A tryptophan in a loop of the target, a DUF1801 domain-containing protein from the Terrabacteria group, was the hub of this site. All three binding loops (CDRs) of the starting nanobody met it. The structures were computed, and every statement about binding is a prediction drawn from a modeled interface rather than a measurement.

Target sequence: MAGGKPAVTPEHILTGHTPEIVDLANQLRGLVRAAAAELAETAYPVWHAIGYRHPAAGYVCGIFPYADHLKVYFEHGRFLPDPAGVLEGDGQQTRYVRIQDEDELAAKAPALADLVTAGIGFKN

Starting nanobody: QVQLQESGGGLVQPGGSLRLSCAASGSISSLDARGWYRQVPGKERELVATISFNGYTNFADSARGRFTISRGNAKNTVYLQMNNLKPEDTAVYYCWSLRISSSSPSTWGQGTQVTVSS

A model of the two together, with the target as the first chain:
Amino acid sequence: MAGGKPAVTPEHILTGHTPEIVDLANQLRGLVRAAAAELAETAYPVWHAIGYRHPAAGYVCGIFPYADHLKVYFEHGRFLPDPAGVLEGDGQQTRYVRIQDEDELAAKAPALADLVTAGIGFKN
Amino acid sequence: QVQLQESGGGLVQPGGSLRLSCAASGSISSLDARGWYRQVPGKERELVATISFNGYTNFADSARGRFTISRGNAKNTVYLQMNNLKPEDTAVYYCWSLRISSSSPSTWGQGTQVTVSS
């Protein structure tokens, strides 16, 4: 039987990563959803990422798992307030927050939630 | 708007190599994914390779192990190195770009012909 192509899921994106990275990614997914419940979560297989879109604001951020860390990217991160200084990167407008373990996630979680909220409010 | 321009296509013998280039200009985002699709007349465009800004690559099974994709540092240029070419690789190769944040469809180049023939 020729079947339809199954939808790519966040779990598919995380396949092949260590249990530690999967656990961190799932904690980050919870953090993003708790910061803004209206965000739609979608797998982005071309980027190997889990992305978040707001119905009015569009794309807000994405979780990009790596072998031993994760990055949460904000396309317009250069323009977001970052009083805690957690944004990194040298792109023309993109910035990211790096998360390597649970201690770093805990330390950066309030700033990440604020960045998600600010990203929703960013007009583009 | 991003604009894409291909170069490097041509005629090559089986077993040979070609390097395709795709220069991007205009409204470029560092989050853009880039890549190559190809089309044989009468068939749909098919994926060859993609590269995301974060270095993640994806290859069609027919290309895996023979083709590599890379991004130039100082220019918004993406390269497709095609080695051990086979007659079945004959197609028009299209440079491709997709913005993660965009609700707009993919952006395509004009295409460059690759012909593998003895």

Numbering runs sequentially along each chain, not by an antibody scheme. The tryptophan, target W47, lay against binder A33, S52, F53, L98 and I100, and made a hydrogen bond with the backbone of binder L31. The starting nanobody served as the first working design.

## Variant 1: F53M and Y56E

These two CDR2 swaps were predicted to weaken binding greatly. F53 had rested against target W47, F64 and Y73, and Y56 against target H48, but the variant could not be placed reliably. Trading two rings for a flexible chain and an acid probably cost aromatic packing, though neither swap was tested alone.

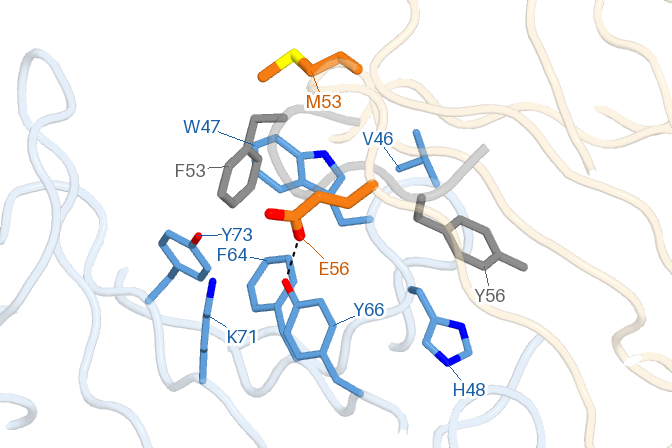
F53M and Y56E near target W47, H48, F64 and Y73, with old side chains gray, new ones orange and target residues blue. In every panel, a dashed line is a polar contact in that particular model; the text counts only contacts that most of the models share.

## Variant 2: S29T

With S29T in CDR1, predicted binding was about the same. Serine's hydrogen bond to target E75 disappeared, and threonine found no lasting partner. Binder I100 gained target F64 but lost Y44 and R53, while binder S101 lost target Y59. The working design kept serine.

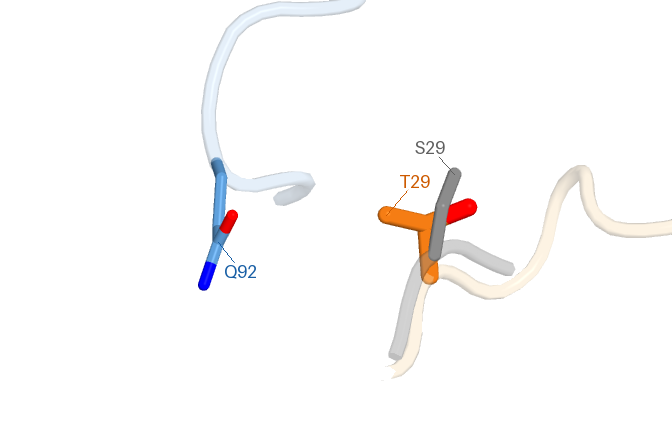
S29T near target Q92, with the old binder laid onto the new pose.

## Variant 3: T50G

Predicted binding was far weaker after the CDR2 swap T50G. Threonine had only grazed target V46, so its contacts do not explain why the variant lacked a dependable pose. Glycine may have loosened the strand supporting the loop.

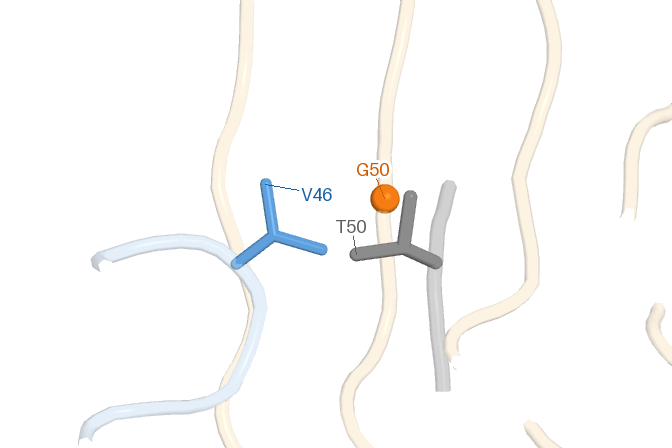
T50G beside target V46.

## Variant 4: S101R

The CDR3 swap S101R was predicted to weaken binding sharply. Serine had fitted against target Y59 and E75, hydrogen-bonding to the latter. Although arginine can pair with glutamate, no convincing complex emerged, perhaps because the long side chain lacked room.

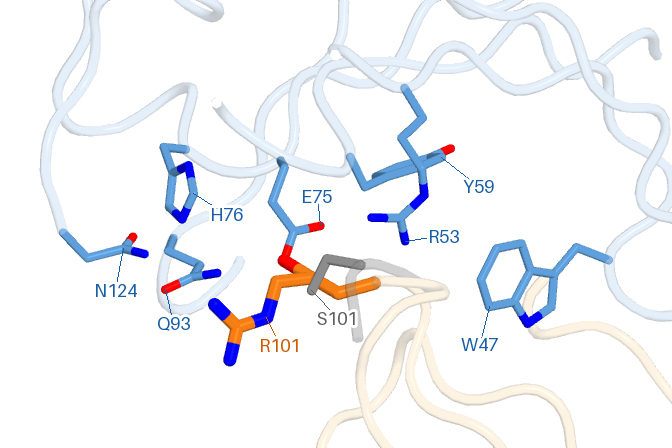
S101R among target R53, Y59, E75 and H76.

## Variant 5: L31I and N54G

Pairing L31I in CDR1 with N54G in CDR2 made predicted binding much weaker. Besides its backbone bond, L31 had leaned on target Y73 and T94, whereas N54 only brushed target W47, F64 and Y66. The variant's placement was uncertain. Either isoleucine's branch near the backbone or glycine's flexibility could have disturbed a loop.

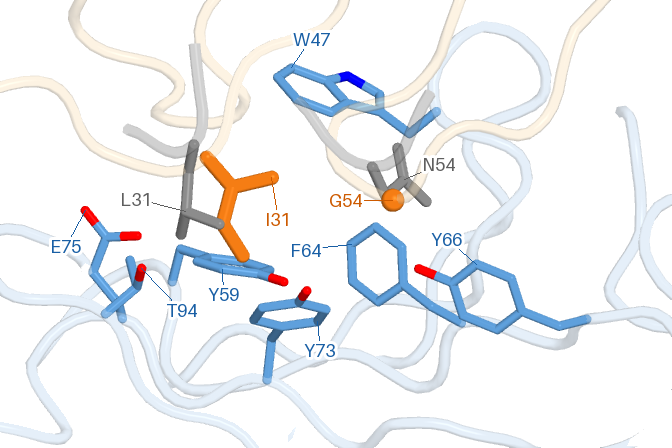
L31I and N54G with target W47, F64, Y66, Y73 and T94.

## Variant 6: S29A and S30H

Together, S29A and S30H in CDR1 left predicted binding essentially unchanged. The serines' hydrogen bonds to target E75 and T94 were lost, and neither replacement held a steady contact. New contacts may have compensated: binder N54 bonded to the backbone of target P65, and binder Y56 reached target H17. Neither swap was kept.

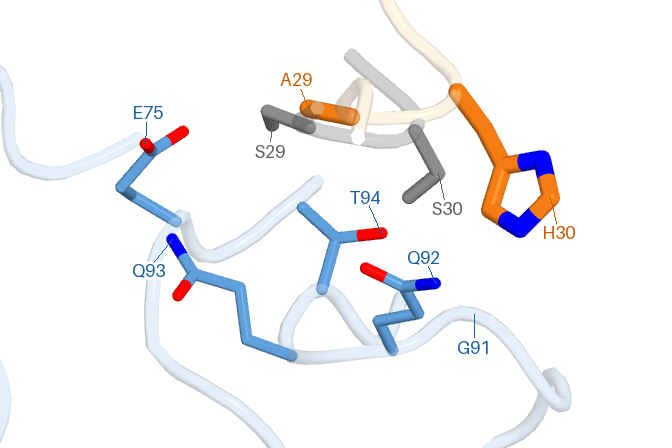
S29A and S30H near target E75 and G91 through T94.

## Variant 7: S52N and S101Y

S52N in CDR2 and S101Y in CDR3 were predicted to weaken binding severely. S52 had sat against target W47, and S101 against target Y59 and E75. With both serines enlarged, the nanobody had no well-defined position. Crowding at either site was a plausible cause.

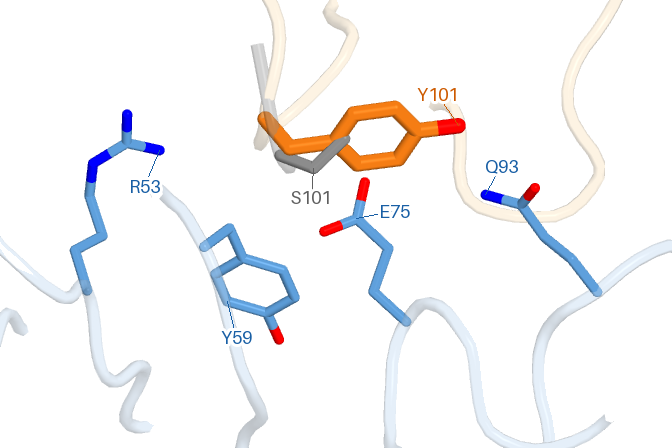
S101Y with target R53, Y59, E75 and Q93.

## Variant 8: S52Y

On its own, S52Y gave far weaker predicted binding. Tyrosine might in principle stack on target W47, which serine had touched, but no trustworthy arrangement appeared. This suggested that the space beside the tryptophan suited a small residue, consistent with the variant carrying S52N.

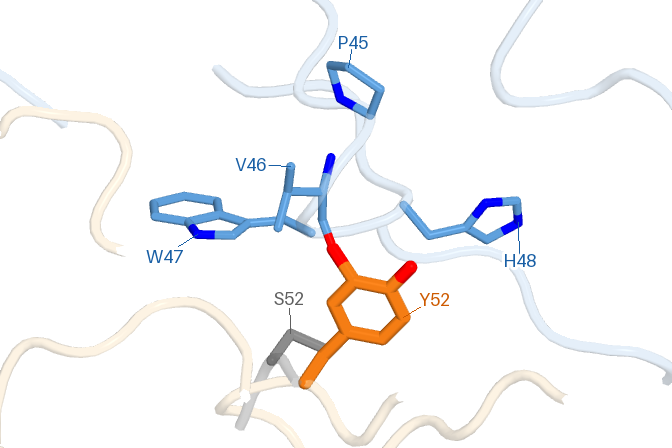
S52Y beside target P45, V46, W47 and H48.

## Variant 9: D32L and A33R

Predicted binding became much weaker with D32L and A33R in CDR1. A33 had nestled against target W47, which D32 scarcely reached, and the new contacts could not be established. Arginine may have been too large and polar for alanine's place, although the leucine could also have contributed.

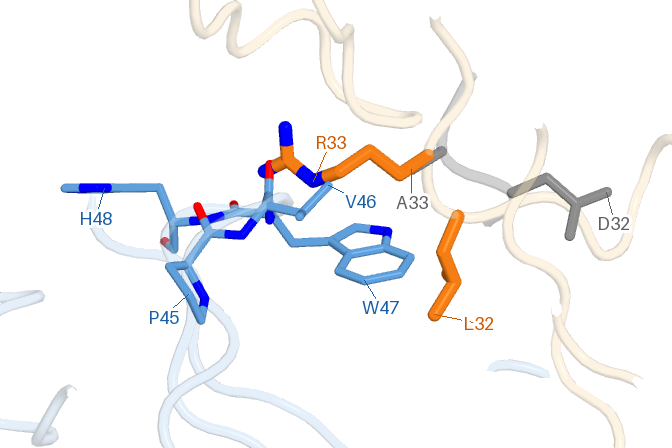
D32L and A33R near target V46 and W47, with the variant laid onto the earlier design's pose.

## Variant 10: R99K

R99K in CDR3 was predicted to weaken binding. Arginine had made only glancing contact with target W47 and E75, and the lysine variant's pose was unreliable, so the contacts explain little. Because the charge was preserved, arginine's reach or broader hydrogen bonding may have mattered.

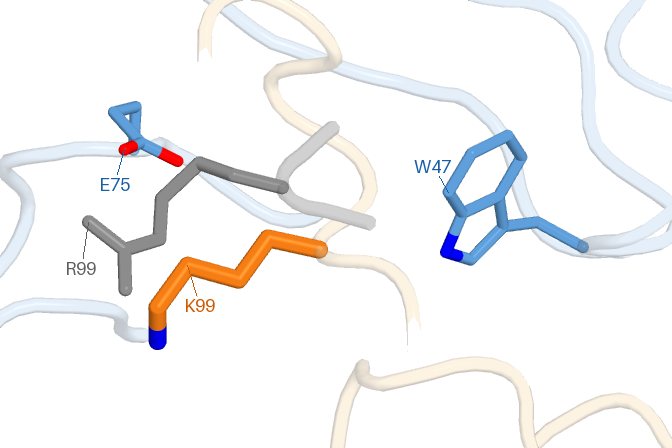
R99K near target W47 and E75.

## Variant 11: L31V and Y56H

The combination of L31V and Y56H left predicted binding far weaker. Leucine had covered target Y73 and T94, and tyrosine had met target H48. No clear binding mode replaced these contacts. Both new side chains were smaller, and either may have fallen short of its partners.

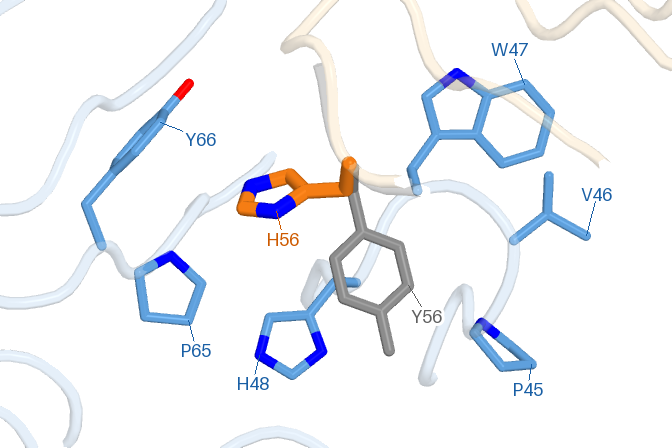
Y56H near target W47, H48 and Y66, with the variant laid onto the earlier design's pose.

## Variant 12: L31T and N54F

A large weakening of binding was predicted for L31T with N54F. Polar threonine replaced the leucine beside target Y73, a bulky ring replaced the lightly engaged asparagine, and the pose became doubtful. Isoleucine, valine and threonine all branch next to the backbone, which position 31 may not tolerate, but each had come with a second swap.

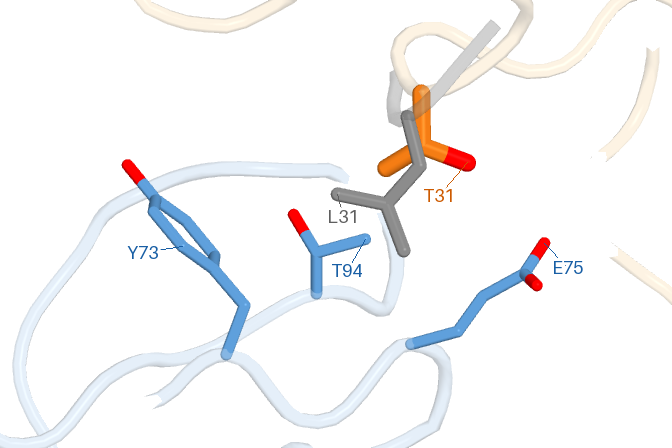
L31T near target Y73, E75 and T94, with the variant laid onto the earlier design's pose.

## Variant 13: I100K

I100K in CDR3 made predicted binding much weaker. Isoleucine had been tucked among target Y44, W47 and Y59, with its backbone bonded to target R53. The lysine variant found no reliable fit, probably because a positive charge was poorly suited to an aromatic patch beside an arginine.

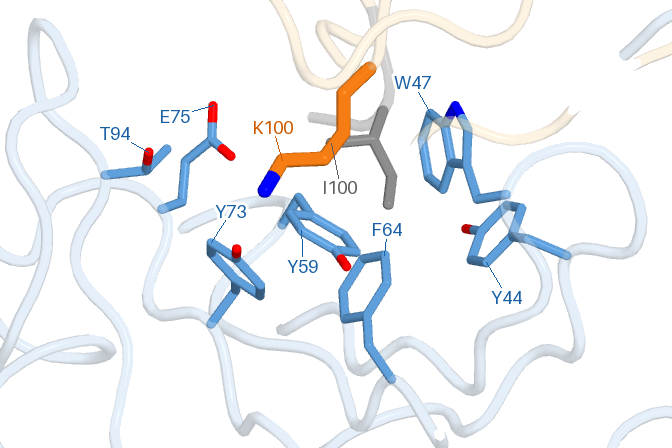
I100K among target Y44, W47, Y59 and F64.

## Variant 14: S30D

The CDR1 swap S30D was predicted to strengthen binding greatly. Serine had bonded only to target T94. Aspartate kept that link, lay against target G91, Q92 and T94, and added hydrogen bonds to the backbone of Q92, Q93 and T94.

A carboxylate can accept bonds from several backbone NH groups at once, which probably suited this loop. Binder I100 lost its backbone bond to target R53, apparently an affordable cost. S30D entered the working design.

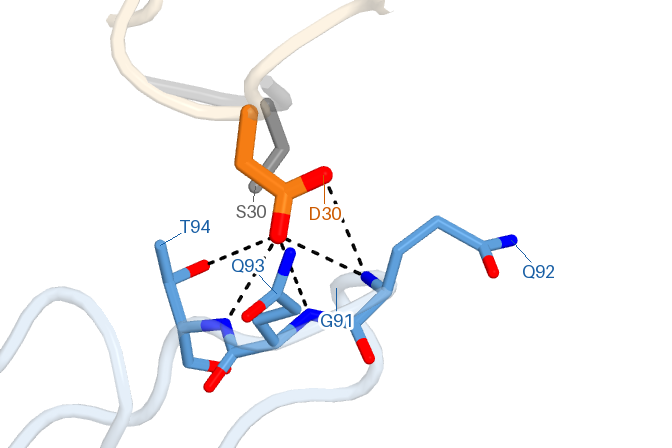
S30D with target G91, Q92, Q93 and T94.

## Variant 15: L98G

Adding L98G in CDR3 made predicted binding far stronger. Leucine's packing against target W47 gave way to a hydrogen bond from the glycine backbone. Binder L31 gained target F64, binder A33 gained target V46, and binder N54 bonded to the backbone of target H48, although binder D30 let go of target G91 and Q92.

Removing the side chain may have allowed the loops to settle more closely around the tryptophan. The working design now carried S30D and L98G.

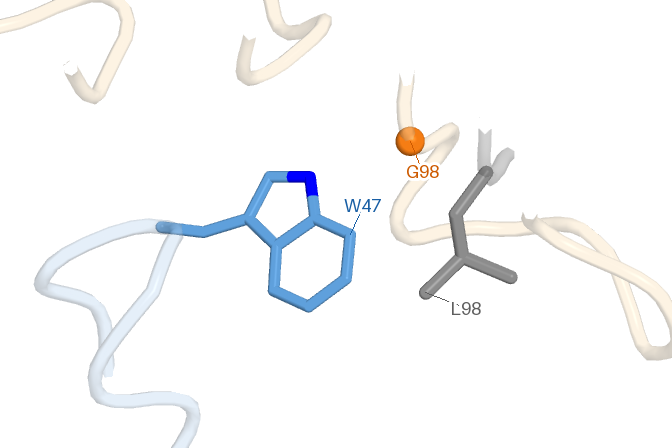
L98G beside target W47.

## Variant 16: D32S and N58Y

With D32S in CDR1 and N58Y in CDR2, predicted binding was stronger. Position 32 remained at the fringe of target W47, while tyrosine pressed against target P45 and V46, which asparagine had hardly reached. Binder D30 recovered target G91 and Q92, and the contacts just gained by binder L31, A33 and N54 were lost.

A ring covering a nonpolar patch was the likeliest explanation, but the swaps were not tested separately. Both were kept.

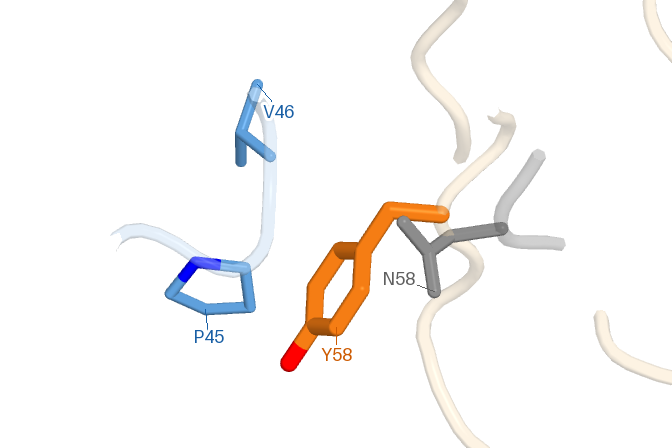
N58Y beside target P45 and V46.

## The resulting design

The best design overall combined S30D, D32S, N58Y and L98G. Its predicted binding was far stronger than the starting nanobody's, and its interface was modeled with confidence.

Final nanobody: QVQLQESGGGLVQPGGSLRLSCAASGSISDLSARGWYRQVPGKERELVATISFNGYTYFADSARGRFTISRGNAKNTVYLQMNNLKPEDTAVYYCWSGRISSSSPSTWGQGTQVTVSS

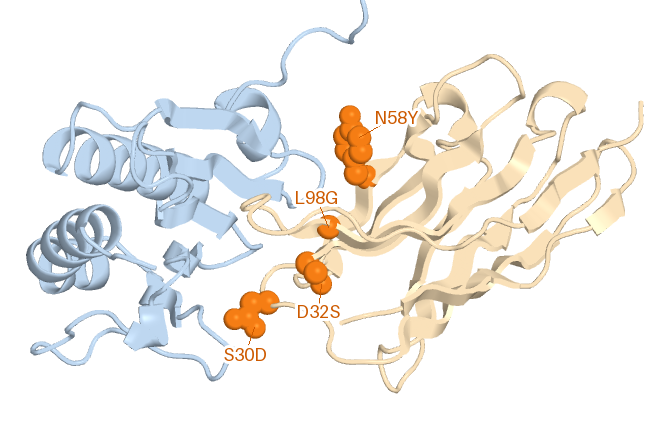
The whole final complex, with the target pale blue, the binder pale orange and side chains that differ from the start as orange spheres.

## What the target wants

The predictions favored a close fit around target W47, with small residues at binder positions 33 and 52, glycine at 98, and hydrophobic W96 and I100. They also favored aspartate at binder position 30 to grip the target backbone from Q92 to T94.

In the favored design, binder L31 and F53 covered target Y73, binder Y56 met target H48, and binder Y58 lay over target P45 and V46, with binder T50 also against V46. Target E75 formed a salt bridge with binder R99 and a hydrogen bond with the small binder S101.

Single swaps in the binder argued against bulk at 52 or 101, lysine at 99 or 100, and glycine at 50. Paired swaps suggested, less certainly, avoiding a large charged residue at 33, branching next to the backbone at 31, and loss of the aromatic rings at 53 and 56.